The target is a bacterial phosphoribosylglycinamide formyltransferase: MSKPKSVAHSRLIERLRQVCLAFPETFEKIAWKTPTFRVDQKKGKMFVLYSDPEAGRPALWCKGEEGAQEALVGVDPERFFRPPYLGVKGWIGIYLDRRVSWKEVRSLVEASYRLVAPARLAGQLDAPADLEVEE

The starting binder is a nanobody, numbered sequentially along its chain: EVQLAESGGGLVEPGGSLRLSCAASGRDFTISPSGWGRQAPGKQRELVATILYNGYPVYVDSVKGRFTISRDNAKNTVYLQMNSLKPEDTAVYYCNAHWRDANGKGELSWGQGTQVTVSS

The site combines a target loop (E65 to G67), the helical stretch after it (A68 to V75), nearby F80 and a second helix (E104 to A111). The binder's CDR1 and CDR3 meet the loop, CDR2 reaches across both helices, and framework L47 rests on target G74 and V75.

All structures and outcomes here are computed predictions, not measurements. Each design mutates the reference, the best binder so far, which is initially the starting sequence.

## Design 1

In silico, P33K+L52M+R100N should sharply lower affinity. In the reference, binder P33 (CDR1) lies against target E65, G67 and A71, binder L52 (CDR2) touches target L72, and binder R100 (CDR3) forms a salt bridge with target E66. The variant has no reliable pose, so the loss cannot be traced to one mutation.

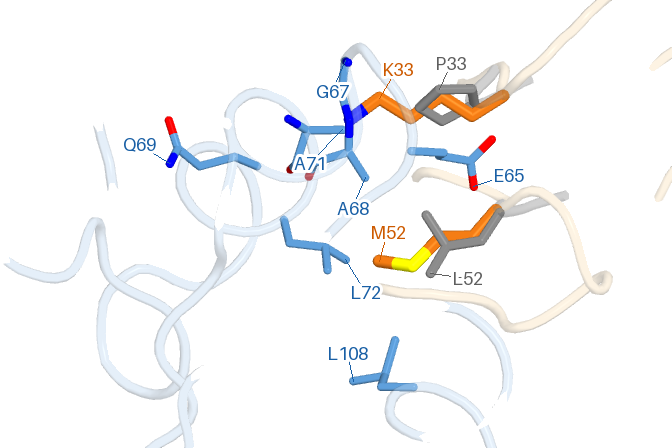
P33K+L52M overlaid on the reference pose near target E65, A71 and L72, with old side chains gray, new ones orange and target residues blue. Each close-up shows one of several predicted models, with close polar atoms joined by dashes; the description keeps to bonds found in a majority of the models.

## Design 2

The interface after Y53W is plausibly about as stable as before. This CDR2 position hydrogen-bonds to target E65 through its backbone, and both rings lie against E65. Tryptophan also reaches target A111 and R114, without evident benefit. The reference stays.

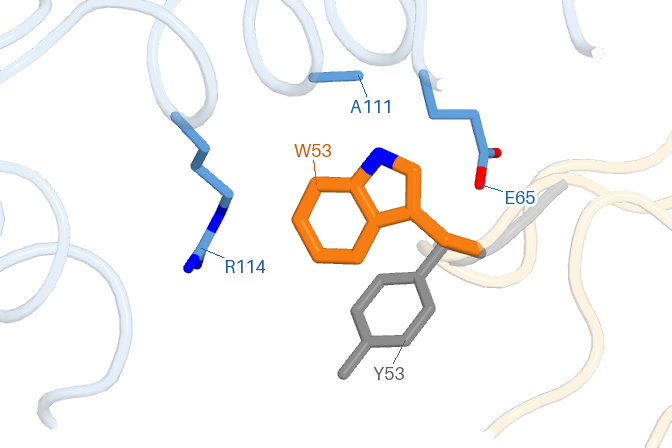
Y53W with target E65, A111 and R114.

## Design 3

Against the reference, L52F+Y53R+Y59S is predicted to make a much poorer binder. These CDR2 mutations replace the leucine on target L72, the ring on target E65 and a tyrosine that grazes target V75. No dependable pose emerges to show which matters.

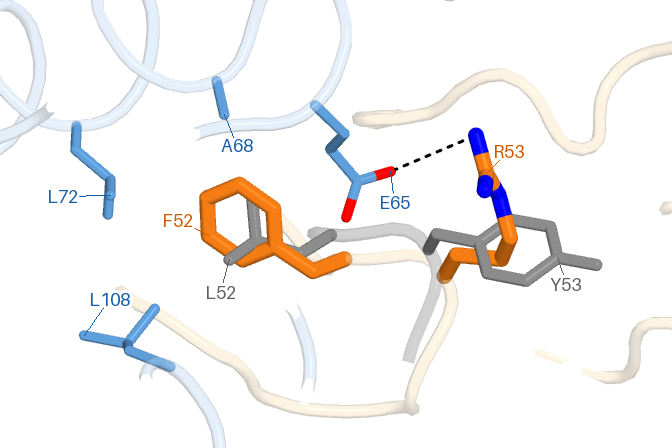
L52F+Y53R near target E65, A68 and L72.

## Design 4

In silico, Y53R+W99Y should raise affinity greatly, and it becomes the reference. Binder R53 keeps the backbone hydrogen bond to target E65 but loses the ring's packing. Position 99 in CDR3 makes no lasting contact before or after. A positive charge may suit this acidic loop, but the contacts do not explain the gain, and neither mutation is tested alone.

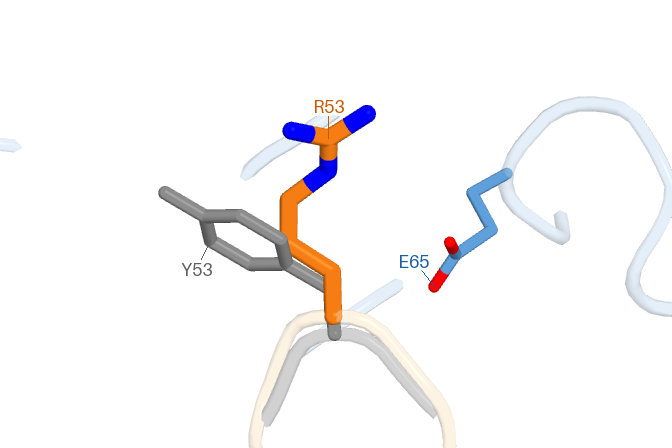
Y53R beside target E65.

## Design 5

The interface after T50F+R53Y+Y56D is plausibly far less stable. In the reference's CDR2, T50 sits on target A71 and V75, R53 bonds to target E65, and Y56 hydrogen-bonds to target E104. Phenylalanine might crowd the helix and aspartate might repel E104, but without a credible pose these remain guesses.

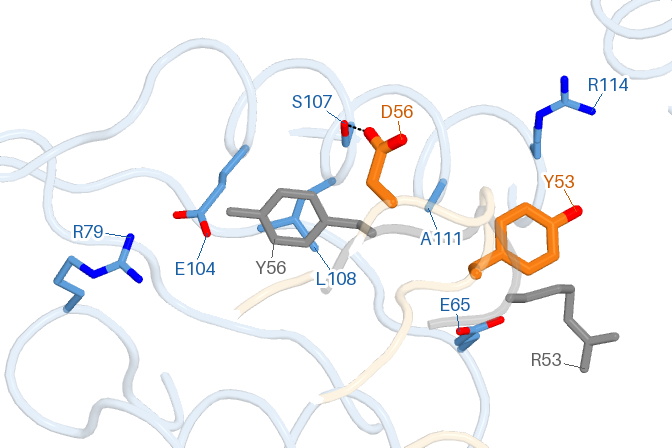
R53Y+Y56D near target E65, E104 and S107.

## Design 6

V58Q+L108A is predicted to give a much poorer binder than the reference. Binder Q58 (CDR2) touches the same target residues as valine did: L72, V75 and F80. Placing a polar amide on this hydrophobic patch is a likely cost. Binder position 108 (CDR3) has no consistent contact either way, though it could act indirectly, and binder P33 slips off target E65 and A68.

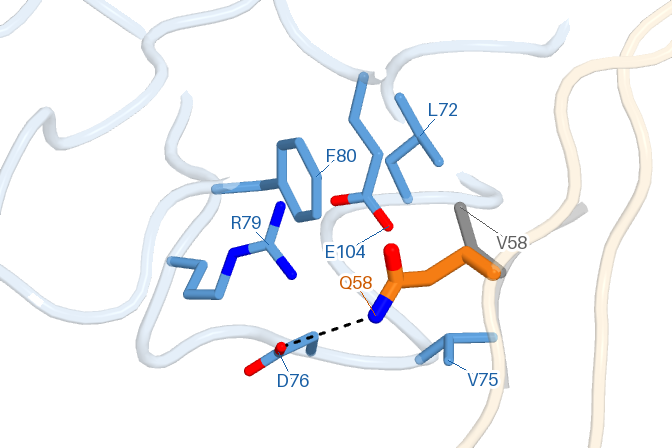
V58Q with target L72, V75 and F80.

## Design 7

In silico, T50V+R53L+N54G, all in CDR2, should lower affinity. Binder V50 still covers target A71 and V75, and binder L53 retains the backbone bond to target E65. Glycine, however, gives up the hydrogen bonds from binder N54 to the side chain and backbone of target S107. That loss may contribute, as may removing the charge at 53.

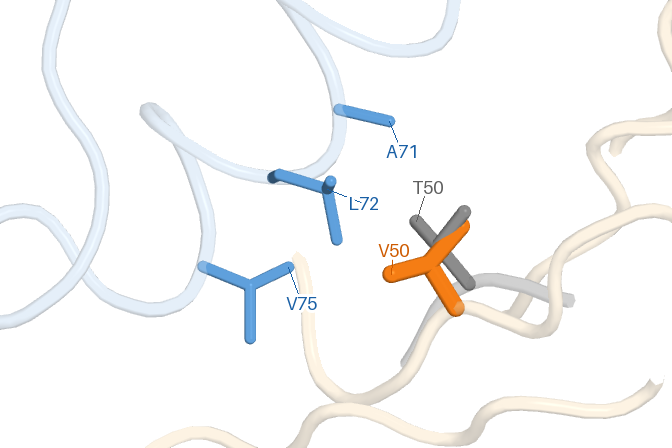
T50V with target A71, L72 and V75.

## Design 8

The interface after L52Y+R53H+G104H is plausibly much less stable. The mutations enlarge the binder residue on target L72, replace the arginine beside target E65, and add a ring where a CDR3 glycine only brushes target E66. The pose is too uncertain to separate their effects.

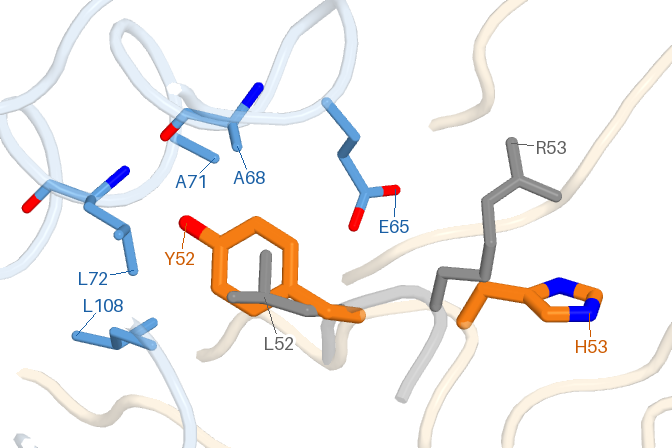
L52Y+R53H overlaid on the reference pose near target E65, A68 and L72.

## Design 9

Against the reference, S32G+L52Y+R100K is predicted to make a poorer binder. Binder Y52 spreads beyond target L72 to E65, A68, L108 and A111, and binder R53 gains a salt bridge to target E65. Meanwhile, binder position 32 (CDR1) loses its hydrogen bond to target E65, position 100 its salt bridge to target E66, and binder N54 its bond to the side chain of target S107. The wider packing apparently does not compensate.

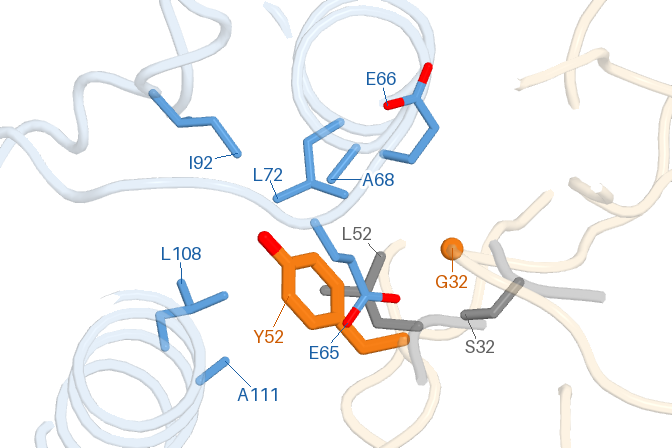
L52Y+S32G with target E65, E66, L72 and L108.

## Design 10

In silico, S32Y+P33T+V58W should lower affinity steeply. Binder Y32 trades the hydrogen bond to target E65 for packing, while binder T33 adds hydrogen bonds to target E65, E66 and A68. Binder W58 leaves target V75 and extends to E104 and L108, and binder L52 comes off target L72. The bulky tryptophan may disturb the hydrophobic fit, though it is not isolated.

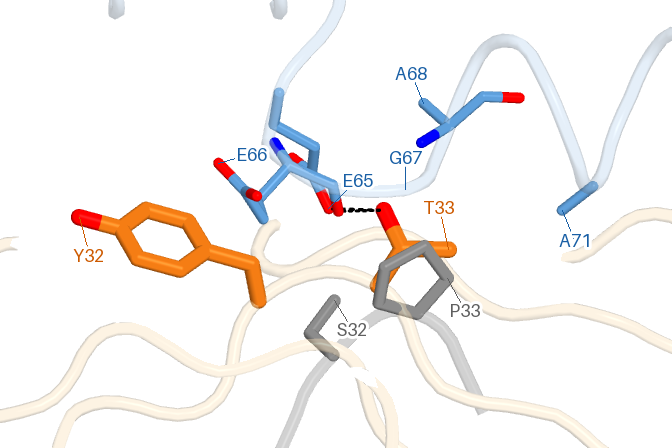
P33T+S32Y with target E65, E66, G67 and A68.

## Design 11

The interface after S32F is plausibly less stable. The binder's serine hydroxyl hydrogen-bonds to target E65, whereas phenylalanine only skims E65 and E66. This single mutation suggests that a small hydrogen-bond donor suits the acidic loop, consistent with the glycine and tyrosine variants.

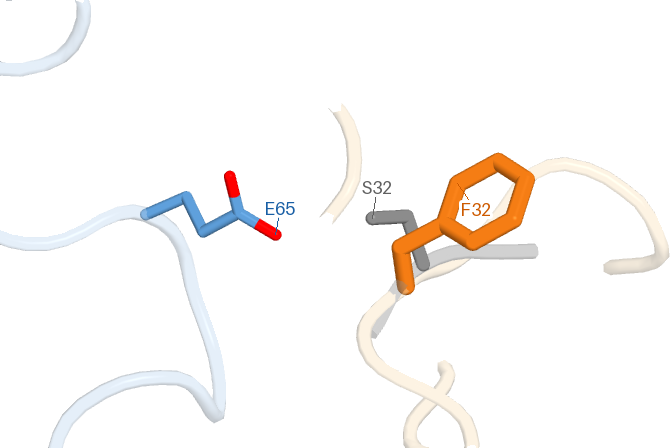
S32F beside target E65.

## Design 12

G106K is predicted to make a better binder than the reference, and it is carried forward. The CDR3 glycine bonds to target E66 through its own backbone. Lysine instead lies along E66 and hydrogen-bonds to that residue's backbone, probably helped by the negative charge nearby. Binder Y56 also gains contact with target L72, F80 and L108, while binder H98 leaves target G67, so the benefit may be partly indirect.

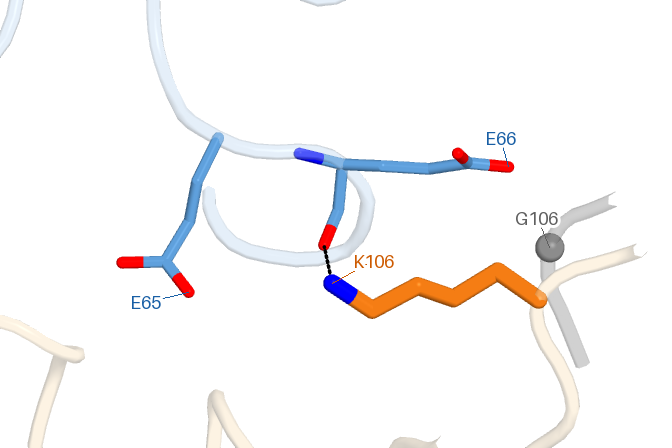
G106K with target E65 and E66.

## Design 13

In silico, Y56L+R100K+E107R should raise affinity, and all three mutations enter the reference. Binder L56 gives up target L72 and F80 and settles on E104, S107 and L108. Binder K100 loses the salt bridge to target E66, and binder K106 its hydrogen bond there. Binder position 107 (CDR3) stays out of regular contact, but its charge reversal may complement the acidic site. No single mutation can take the credit.

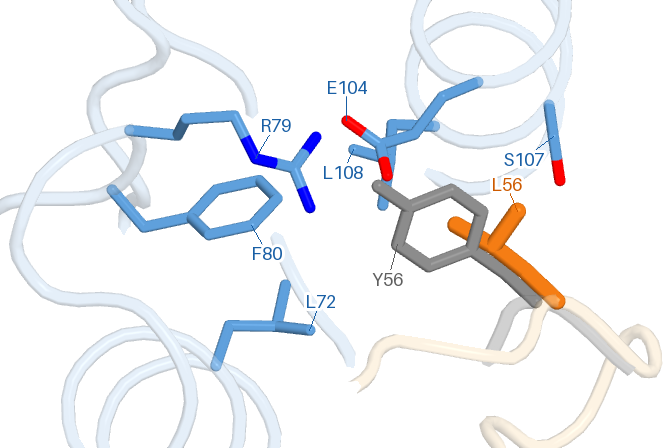
Y56L with target L72, F80, E104, S107 and L108.

## Design 14

The interface after L56Q is plausibly far less stable. Glutamine still touches target E104 and S107 and adds a hydrogen bond to S107, but loses target L108. Farther away, binder S32 loses its bond to target E65, and binder P33 its contact with target A71. Nonpolar packing at 56 appears to be worth more than the new hydrogen bond.

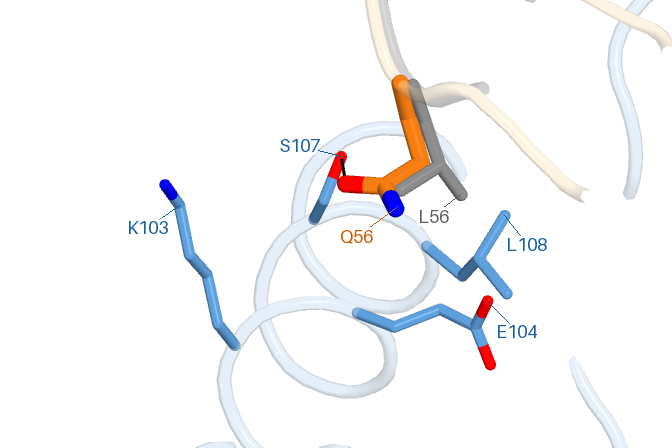
L56Q with target E104, S107 and L108.

## Design 15

Against the reference, L52V is predicted to make a poorer binder. The binder's leucine spans target A68 and L72, while the shorter valine reaches only L72, probably leaving the space underfilled. The reference stays.

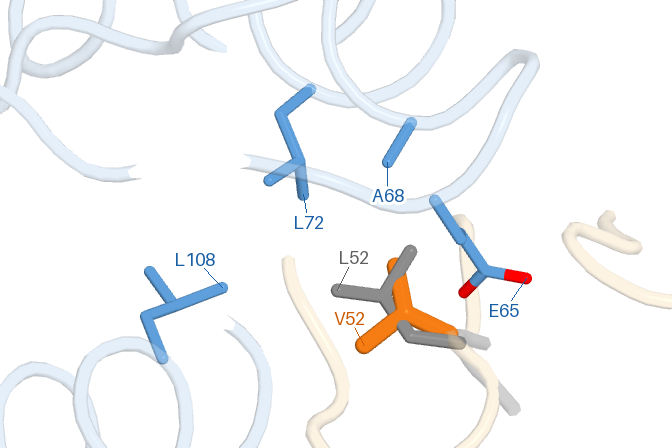
L52V with target A68 and L72.

## What the target wants

The best design is design 13, which carries Y53R+Y56L+W99Y+R100K+G106K+E107R. It has a confidently modelled interface and is predicted to bind far better than the start: EVQLAESGGGLVEPGGSLRLSCAASGRDFTISPSGWGRQAPGKQRELVATILRNGLPVYVDSVKGRFTISRDNAKNTVYLQMNSLKPEDTAVYYCNAHYKDANGKKRLSWGQGTQVTVSS

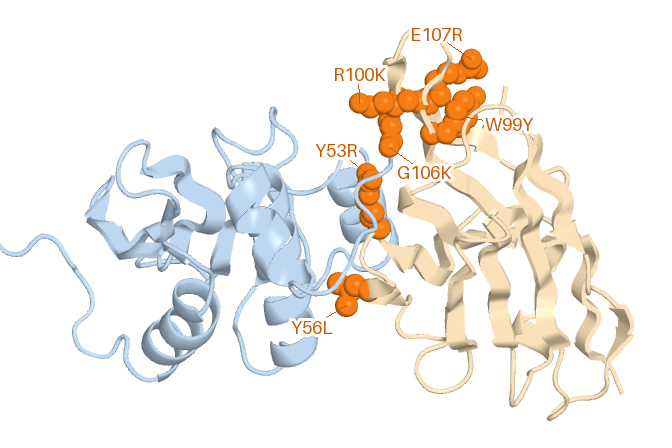
The final complex, with the target pale blue, the binder pale orange and side chains that differ from the start as orange spheres.

The predictions favor moderately sized nonpolar side chains on the target's helices: binder L52 on A68 and L72, V58 on L72, V75 and F80, and L56 on L108. Binder P33, L47 and T50 complete the packing around target A71 and V75.

Around this core, they favor hydrogen bonds from binder S32 to target E65, from the backbone of binder position 53 to the same glutamate, and probably from binder N54 to target S107. Binder K106 suits target E66. Added positive charge at binder positions 53 and 107 also accompanies gains, though only alongside other mutations, and the salt bridge from binder R100 appears dispensable.

The predictions argue against a polar replacement for binder L56, shortening L52, or a ring in place of S32. Larger residues at 52 and either glutamine or tryptophan at 58 also fare poorly, although only in combinations. Extra contacts alone do not ensure a better predicted binder.